Biochemist: The target is a pentapeptide repeat family protein from Cyanophyceae: MTQTIAQCALQGASELLSRYQRGERHFPQSCLEYAFLRGADLRGANLEGSDLHGANLRYANLRGSNLAKADLRCADLRYADLEGACLEGANLRGSLYNHSTCFPVGFDPVTAGMQPFEF

The starting binder is a nanobody, numbered sequentially along its chain: QVQLAETGGGLVQPGGARTLSCAASESTSRIRWWGWYRQAPGKPRELVAEININGDTDYGDSLKGRFTISRDNAANTVNLQMNNLAPEDTALYYCNAFVTYRYDASEYWGQGTQVTVSS

Co-folded model of the target and the binder:
Amino acid sequence: MTQTIAQCALQGASELLSRYQRGERHFPQSCLEYAFLRGADLRGANLEGSDLHGANLRYANLRGSNLAKADLRCADLRYADLEGACLEGANLRGSLYNHSTCFPVGFDPVTAGMQPFEF
Amino acid sequence: QVQLAETGGGLVQPGGARTLSCAASESTSRIRWWGWYRQAPGKPRELVAEININGDTDYGDSLKGRFTISRDNAANTVNLQMNNLAPEDTALYYCNAFVTYRYDASEYWGQGTQVTVSS
């Protein structure tokens, strides 16, 4: 049921992006709930099991990232690029997408419970 | 449904300051992001500032330091303090809120308030 703050290896968008810019790619189980990641370059990042509930990922580049088991409920993925990303076991219920959102081959946003939101 | 009402626009001298306020029709506890966009004539709408439920902020390019966003949960408002205004800040400023409830997410916009910086 409950996960304490002490279980998060990384907290916040600022820490994530700084470490990514320094060449790190492994950020499993990060605490990124409601994070401002608009336009972020996270290609190839390992975000497995991370908490991205309600995160702003508009225009984010997530190509080839590992989002397996991530919590993406209610996240904003309009214009995001998820091509080649792993979404196995991820929870995307209530998250937003539009016609510009790129998904991995075989991923169906309707079946995943995402909401189309074109603006 | 959330209704957003902007106040504080008007005519301002170069180098001047102005505070915009946006009041929401219902409790801020469901507003995940709250913020401001602007649109100058002939230009696309652009991010000015936004603040999330945790108090984290994000700003449009080159606006951090001159513009400061804050939220007042008791007054049910989000406020934008704008300092050192210049003619290029002339625009229609829109309040924007991203609201979640259970599995649903929605985006709301105000009608906009005009800020005009004299030359």

How does it sit?

Structural biologist: Every structure and outcome here is computed rather than measured. CDR1 and CDR2 gather around target Y34 and F36, with the binder's W33 stretching from target F36 to D76. CDR3 lies across target C74, R93, L96 and Q115. The binder's E50 and E107 form salt bridges with target R58, and E107 also reaches target R78.

Biochemist: Call the best design so far the parent. Which way does Y101G shift affinity?

Structural biologist: Upward; predicted affinity rises. The CDR3 tyrosine has no steady partner, and glycine only brushes target C74. Binder Y37 loses its hydrogen bond to target R58, so contacts don't explain the gain; perhaps glycine relaxes the loop. This becomes the parent.

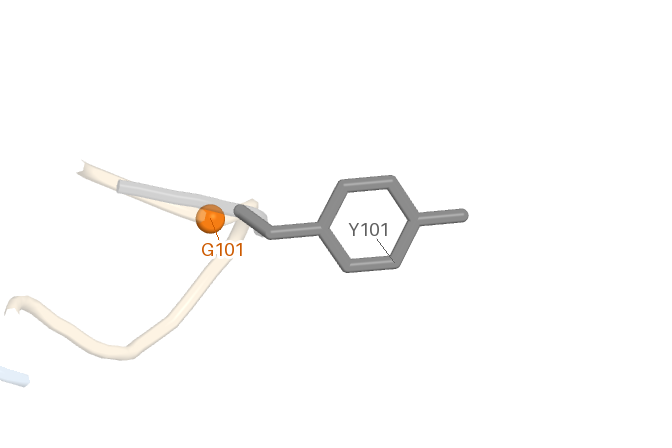
Y101G has no target residue near enough to draw; close-ups show old side chains gray, new ones orange and target residues blue. The close-ups each come from a single predicted structure, whose polar contacts are dashed; the discussion ignores those that don't recur across predictions.

Biochemist: Is I53T with Y103K enhancing, neutral or detrimental?

Structural biologist: Strongly detrimental, as modelled. I53 in CDR2 rests against target Y34, and Y103 in CDR3 against target R93; both replacements hardly reach them. Lysine may also be repelled by that arginine, but the swaps' effects can't be separated.

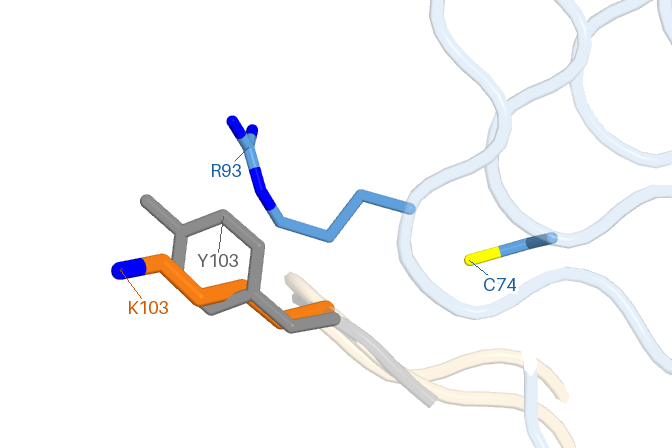
Y103K beside target C74 and R93.

Biochemist: How would binding shift with D104R?

Structural biologist: It is not expected to shift, so the parent stays. Either side chain at this CDR3 position only skims target C74, G94 and Q115, which may be why reversing the charge matters little.

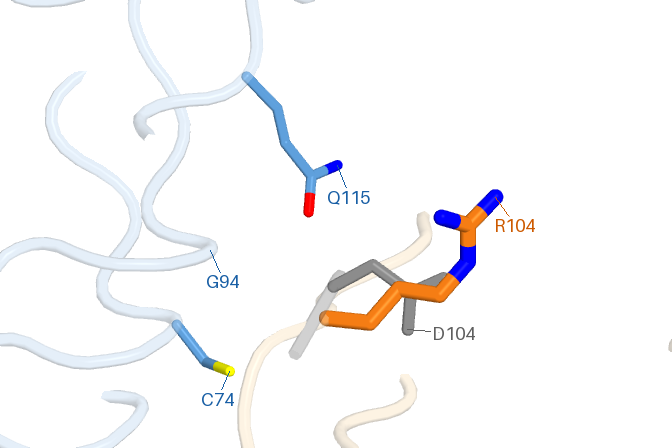
D104R near target C74, G94 and Q115.

Biochemist: Is binding enhanced by R32G with W33V?

Structural biologist: No, predicted binding is diminished. In CDR1, glycine gives up packing and a hydrogen bond with target Y34. Valine keeps target F36 but loses G54, A55, N56 and D76. New hydrogen bonds elsewhere apparently can't compensate for the smaller side chains.

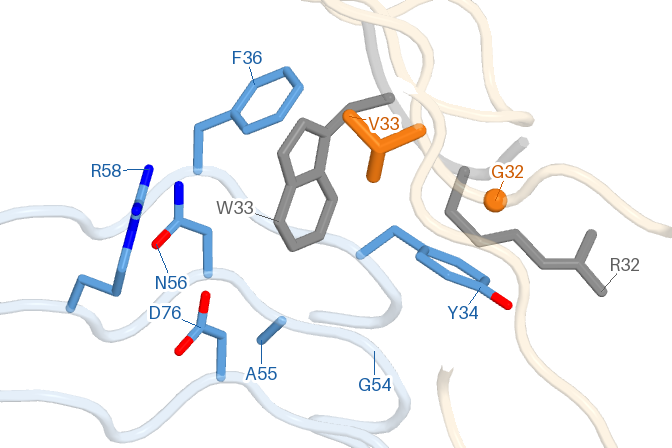
R32G and W33V with target Y34, F36, N56 and D76.

Biochemist: Where do T100P and A105P take affinity?

Structural biologist: Sharply downward in the prediction. In the parent's CDR3, T100 meets target C74, while A105 touches target L96 and hydrogen-bonds through its backbone to target Q115. The variant can't be placed reliably, so its contacts are unknown. Prolines may distort the loop.

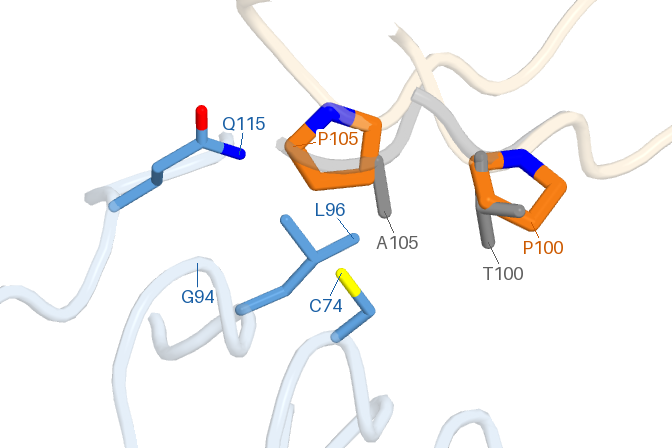
T100P and A105P laid onto the parent's pose, near target C74, G94, L96 and Q115.

Biochemist: How would you classify Y103F with A105P?

Structural biologist: Strongly detrimental to predicted affinity, again without a trustworthy pose. Phenylalanine removes just a hydroxyl from the ring facing target R93. Proline, which restricts the backbone and lacks an amide hydrogen, is the shared suspect, though neither step isolates it.

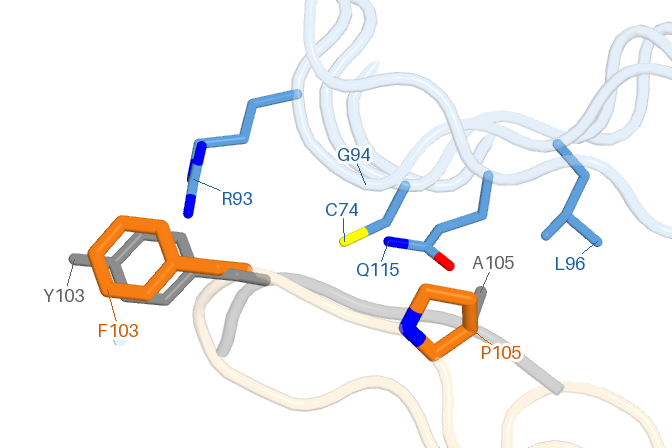
Y103F and A105P with target R93, L96 and Q115.

Biochemist: What happens to binding with I53Y and S106R?

Structural biologist: It is expected to weaken. Tyrosine keeps the packing against target Y34, and arginine in CDR3 leans on target F117, which serine only grazes. These contacts don't account for the loss.

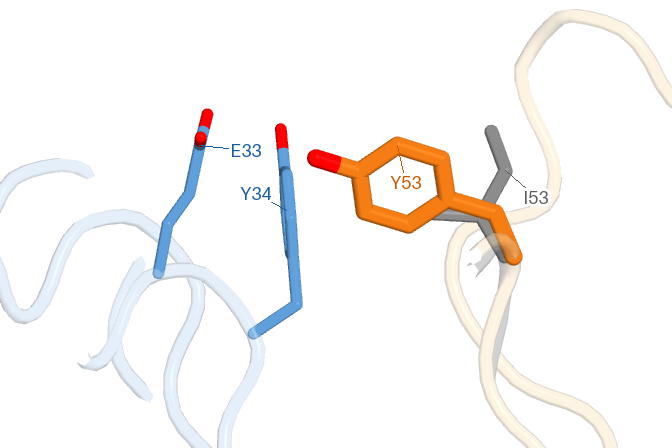
I53Y beside target E33 and Y34.

Biochemist: Do D104N and A105T enhance binding?

Structural biologist: No, modelled binding is greatly diminished. Position 104 stays peripheral, while threonine retains alanine's contacts and adds a hydrogen bond to the backbone of target G94. Nothing there explains the drop, though a branched side chain might strain the loop.

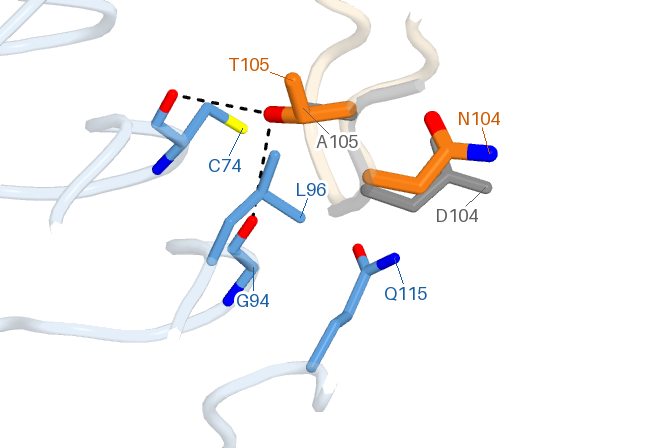
D104N and A105T near target G94, L96 and Q115.

Biochemist: Predict the direction for W33R with D104R.

Structural biologist: Upward; computed affinity rises, and both swaps enter the parent. Like tryptophan, R33 lies against target F36 and N56, but it adds a salt bridge to target D76, despite the nearby positive charges of target R58 and R78. Binder D58 gains a salt bridge to target R38, while binder E107 loses its own to target R58. R104 remains peripheral and is neutral alone, so W33R probably drives the gain.

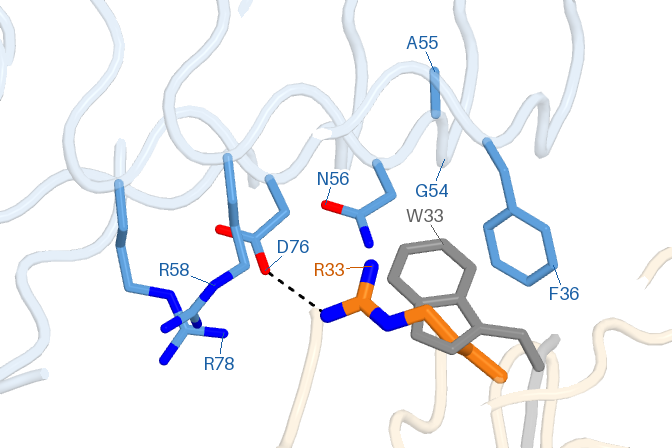
W33R among target F36, N56, R58, D76 and R78.

Biochemist: Is D58Y enhancing, neutral or detrimental?

Structural biologist: Detrimental, by prediction. Tyrosine at this CDR2 position contacts target F36 and R38 but can't make aspartate's salt bridge, and binder Y59 loses its backbone hydrogen bond to that arginine. Charge seems more useful here than bulk.

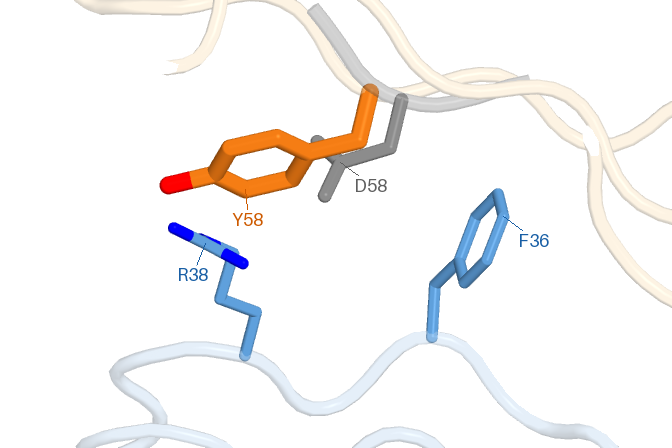
D58Y beside target F36 and R38.

Biochemist: How would binding respond to Y103G?

Structural biologist: Predicted binding holds steady, and the parent stays. Tyrosine now lies against target R73 and R93, whereas glycine makes only glancing contacts. The ring's packing appears dispensable.

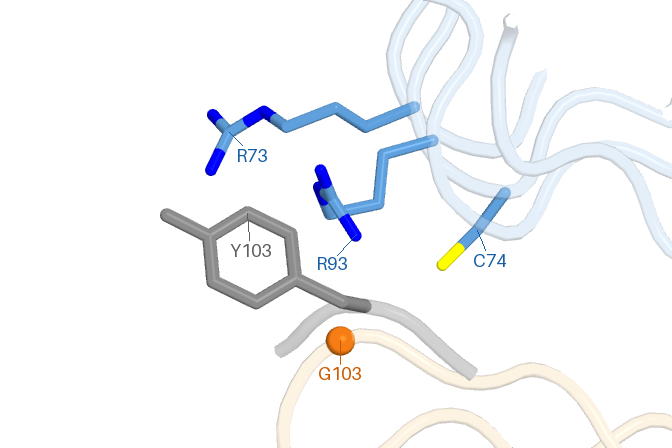
Y103G near target R73, C74 and R93.

Biochemist: Is binding enhanced by Y103G together with D56E?

Structural biologist: No, essentially unaltered in the model, so neither is kept. Either acid at CDR2 position 56 rests on target F36, and losing tyrosine's packing again seems to cost little.

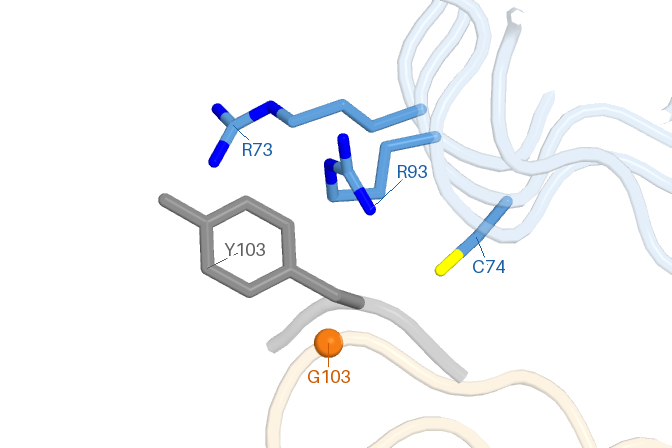
Y103G in the double variant, with target R73, C74 and R93.

Biochemist: Which way do R32H and N54R move affinity?

Structural biologist: Neither way; predicted affinity is about unchanged, and the parent stands. Histidine preserves the packing on target Y34 and adds a hydrogen bond. Arginine in CDR2 bonds to the backbone of target E33, which asparagine scarcely reaches. Such bonds may merely replace bonds to water.

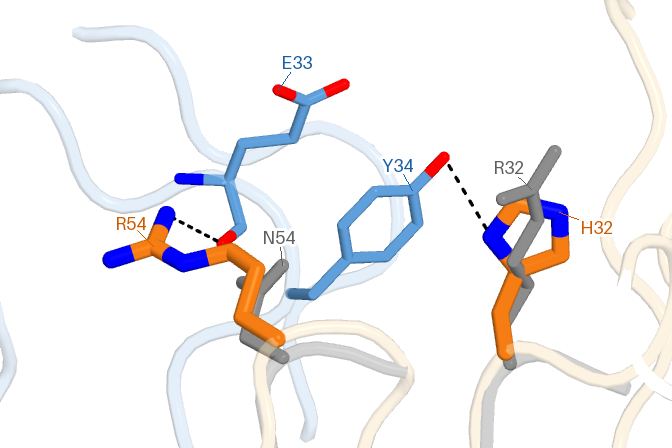
R32H and N54R beside target E33 and Y34.

Biochemist: Classify R33Q with T100F.

Structural biologist: Strongly detrimental, as computed. Glutamine keeps target F36 but loses target N56 and the salt bridge to D76. Phenylalanine spreads beyond target C74 onto Y34 and G54. The lost charge pair is a plausible cause, though the added bulk could contribute.

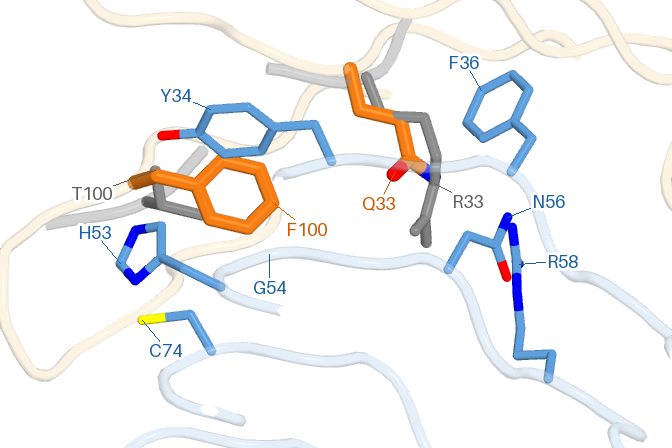
R33Q and T100F with target Y34, F36, G54, N56 and C74.

Biochemist: How would binding shift with F98M and Y103D?

Structural biologist: It is expected to strengthen, and this becomes the parent. Methionine in CDR3 takes over phenylalanine's contact with target L96. Aspartate stays against target R93 and adds a salt bridge, while binder G101 gains a backbone hydrogen bond to target H53. The charge pair is an appealing explanation, but neither swap is tested alone.

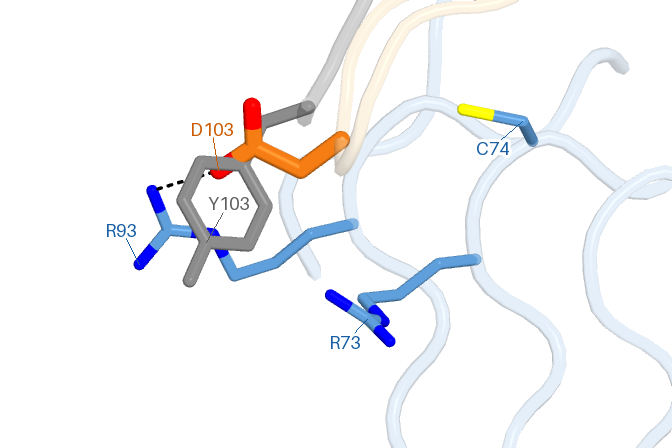
Y103D beside target R73, C74 and R93.

Biochemist: Does reverting with R33W and R104D enhance binding?

Structural biologist: No, predicted binding is greatly diminished. Tryptophan regains target G54 and A55 but forfeits the salt bridge to target D76, and binder D58 loses its bridge to target R38. Position 104 stays marginal, again suggesting that R33 matters.

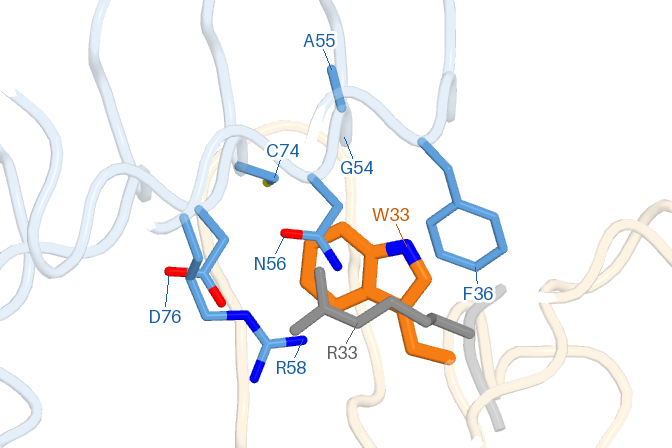
R33W among target F36, G54, A55, N56 and D76.

Biochemist: In which direction do I51V and R104P shift affinity?

Structural biologist: Steeply downward, as modelled. Either residue at CDR2 position 51 only grazes target F36. Proline settles against target Q115, which arginine merely skims, but binder G101 and R102 lose their backbone hydrogen bonds to target H53. Proline may reshape CDR3, although valine can't be cleared.

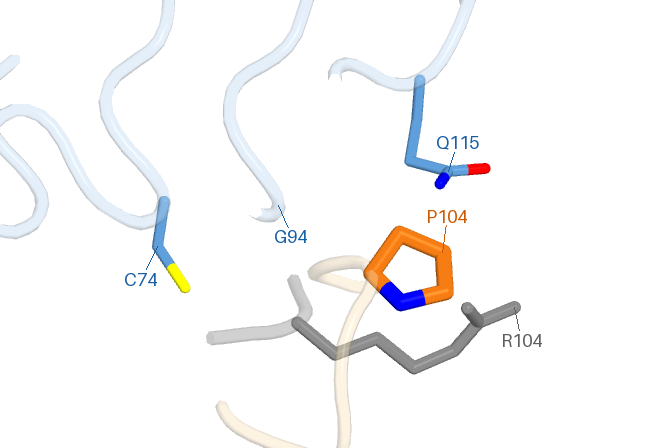
R104P near target C74, G94 and Q115.

Biochemist: Is N54F with R102S enhancing, neutral or detrimental?

Structural biologist: Neutral in the prediction, so neither carries forward. Phenylalanine gains packing on target Y34. Serine in CDR3 keeps the backbone bond to target H53, adds one to target R73 and removes a positive charge near it. The contacts don't reveal why this brings no gain.

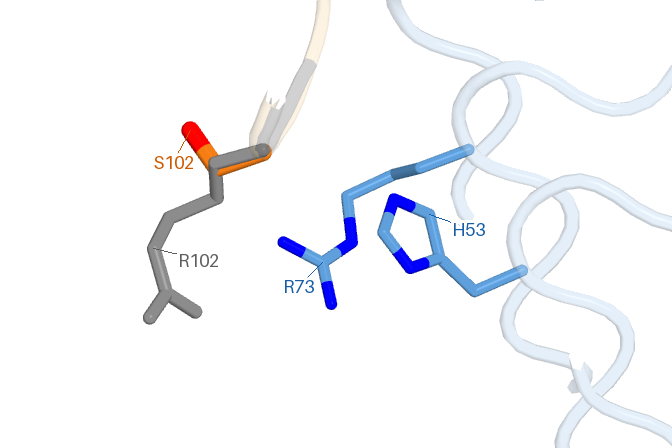
R102S beside target H53 and R73.

Biochemist: Which design comes out best overall?

Structural biologist: The one carrying W33R, F98M, Y101G, Y103D and D104R, predicted to bind far better than the start: QVQLAETGGGLVQPGGARTLSCAASESTSRIRRWGWYRQAPGKPRELVAEININGDTDYGDSLKGRFTISRDNAANTVNLQMNNLAPEDTALYYCNAMVTGRDRASEYWGQGTQVTVSS

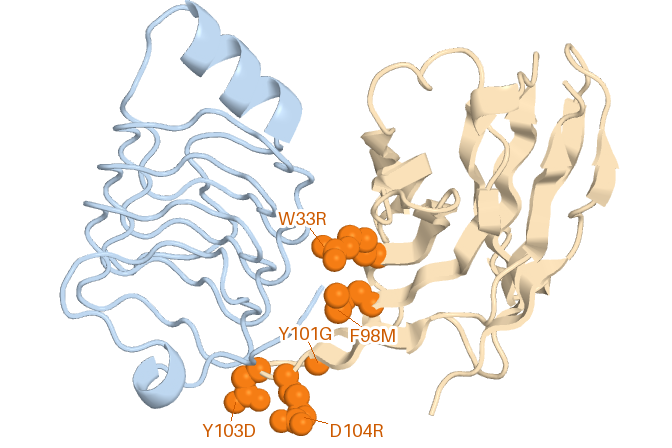
The final complex, with the target pale blue, the binder pale orange and side chains that differ from the start as orange spheres.

Biochemist: So what does this target want from a binder?

Structural biologist: The predictions favor matched charges: arginine at binder position 33 facing target D76, and acids at binder positions 58, 103 and 107 facing target R38, R93 and R78, respectively. Support is firmest at 33 and 58; position 107 is never varied. They also favor keeping target Y34 covered by binder residues 32 and 53, target F36 by residue 33 and CDR2, and target L96 by a hydrophobic residue at 98.

In CDR3, they favor glycine at 101 and alanine at 105, with backbone hydrogen bonds to target H53 and Q115. Every variant adding proline to that loop fares far worse, though always alongside another swap. Avoid those prolines and the loss of the salt bridges at 33 and 58, and don't assume that extra contacts will raise predicted affinity.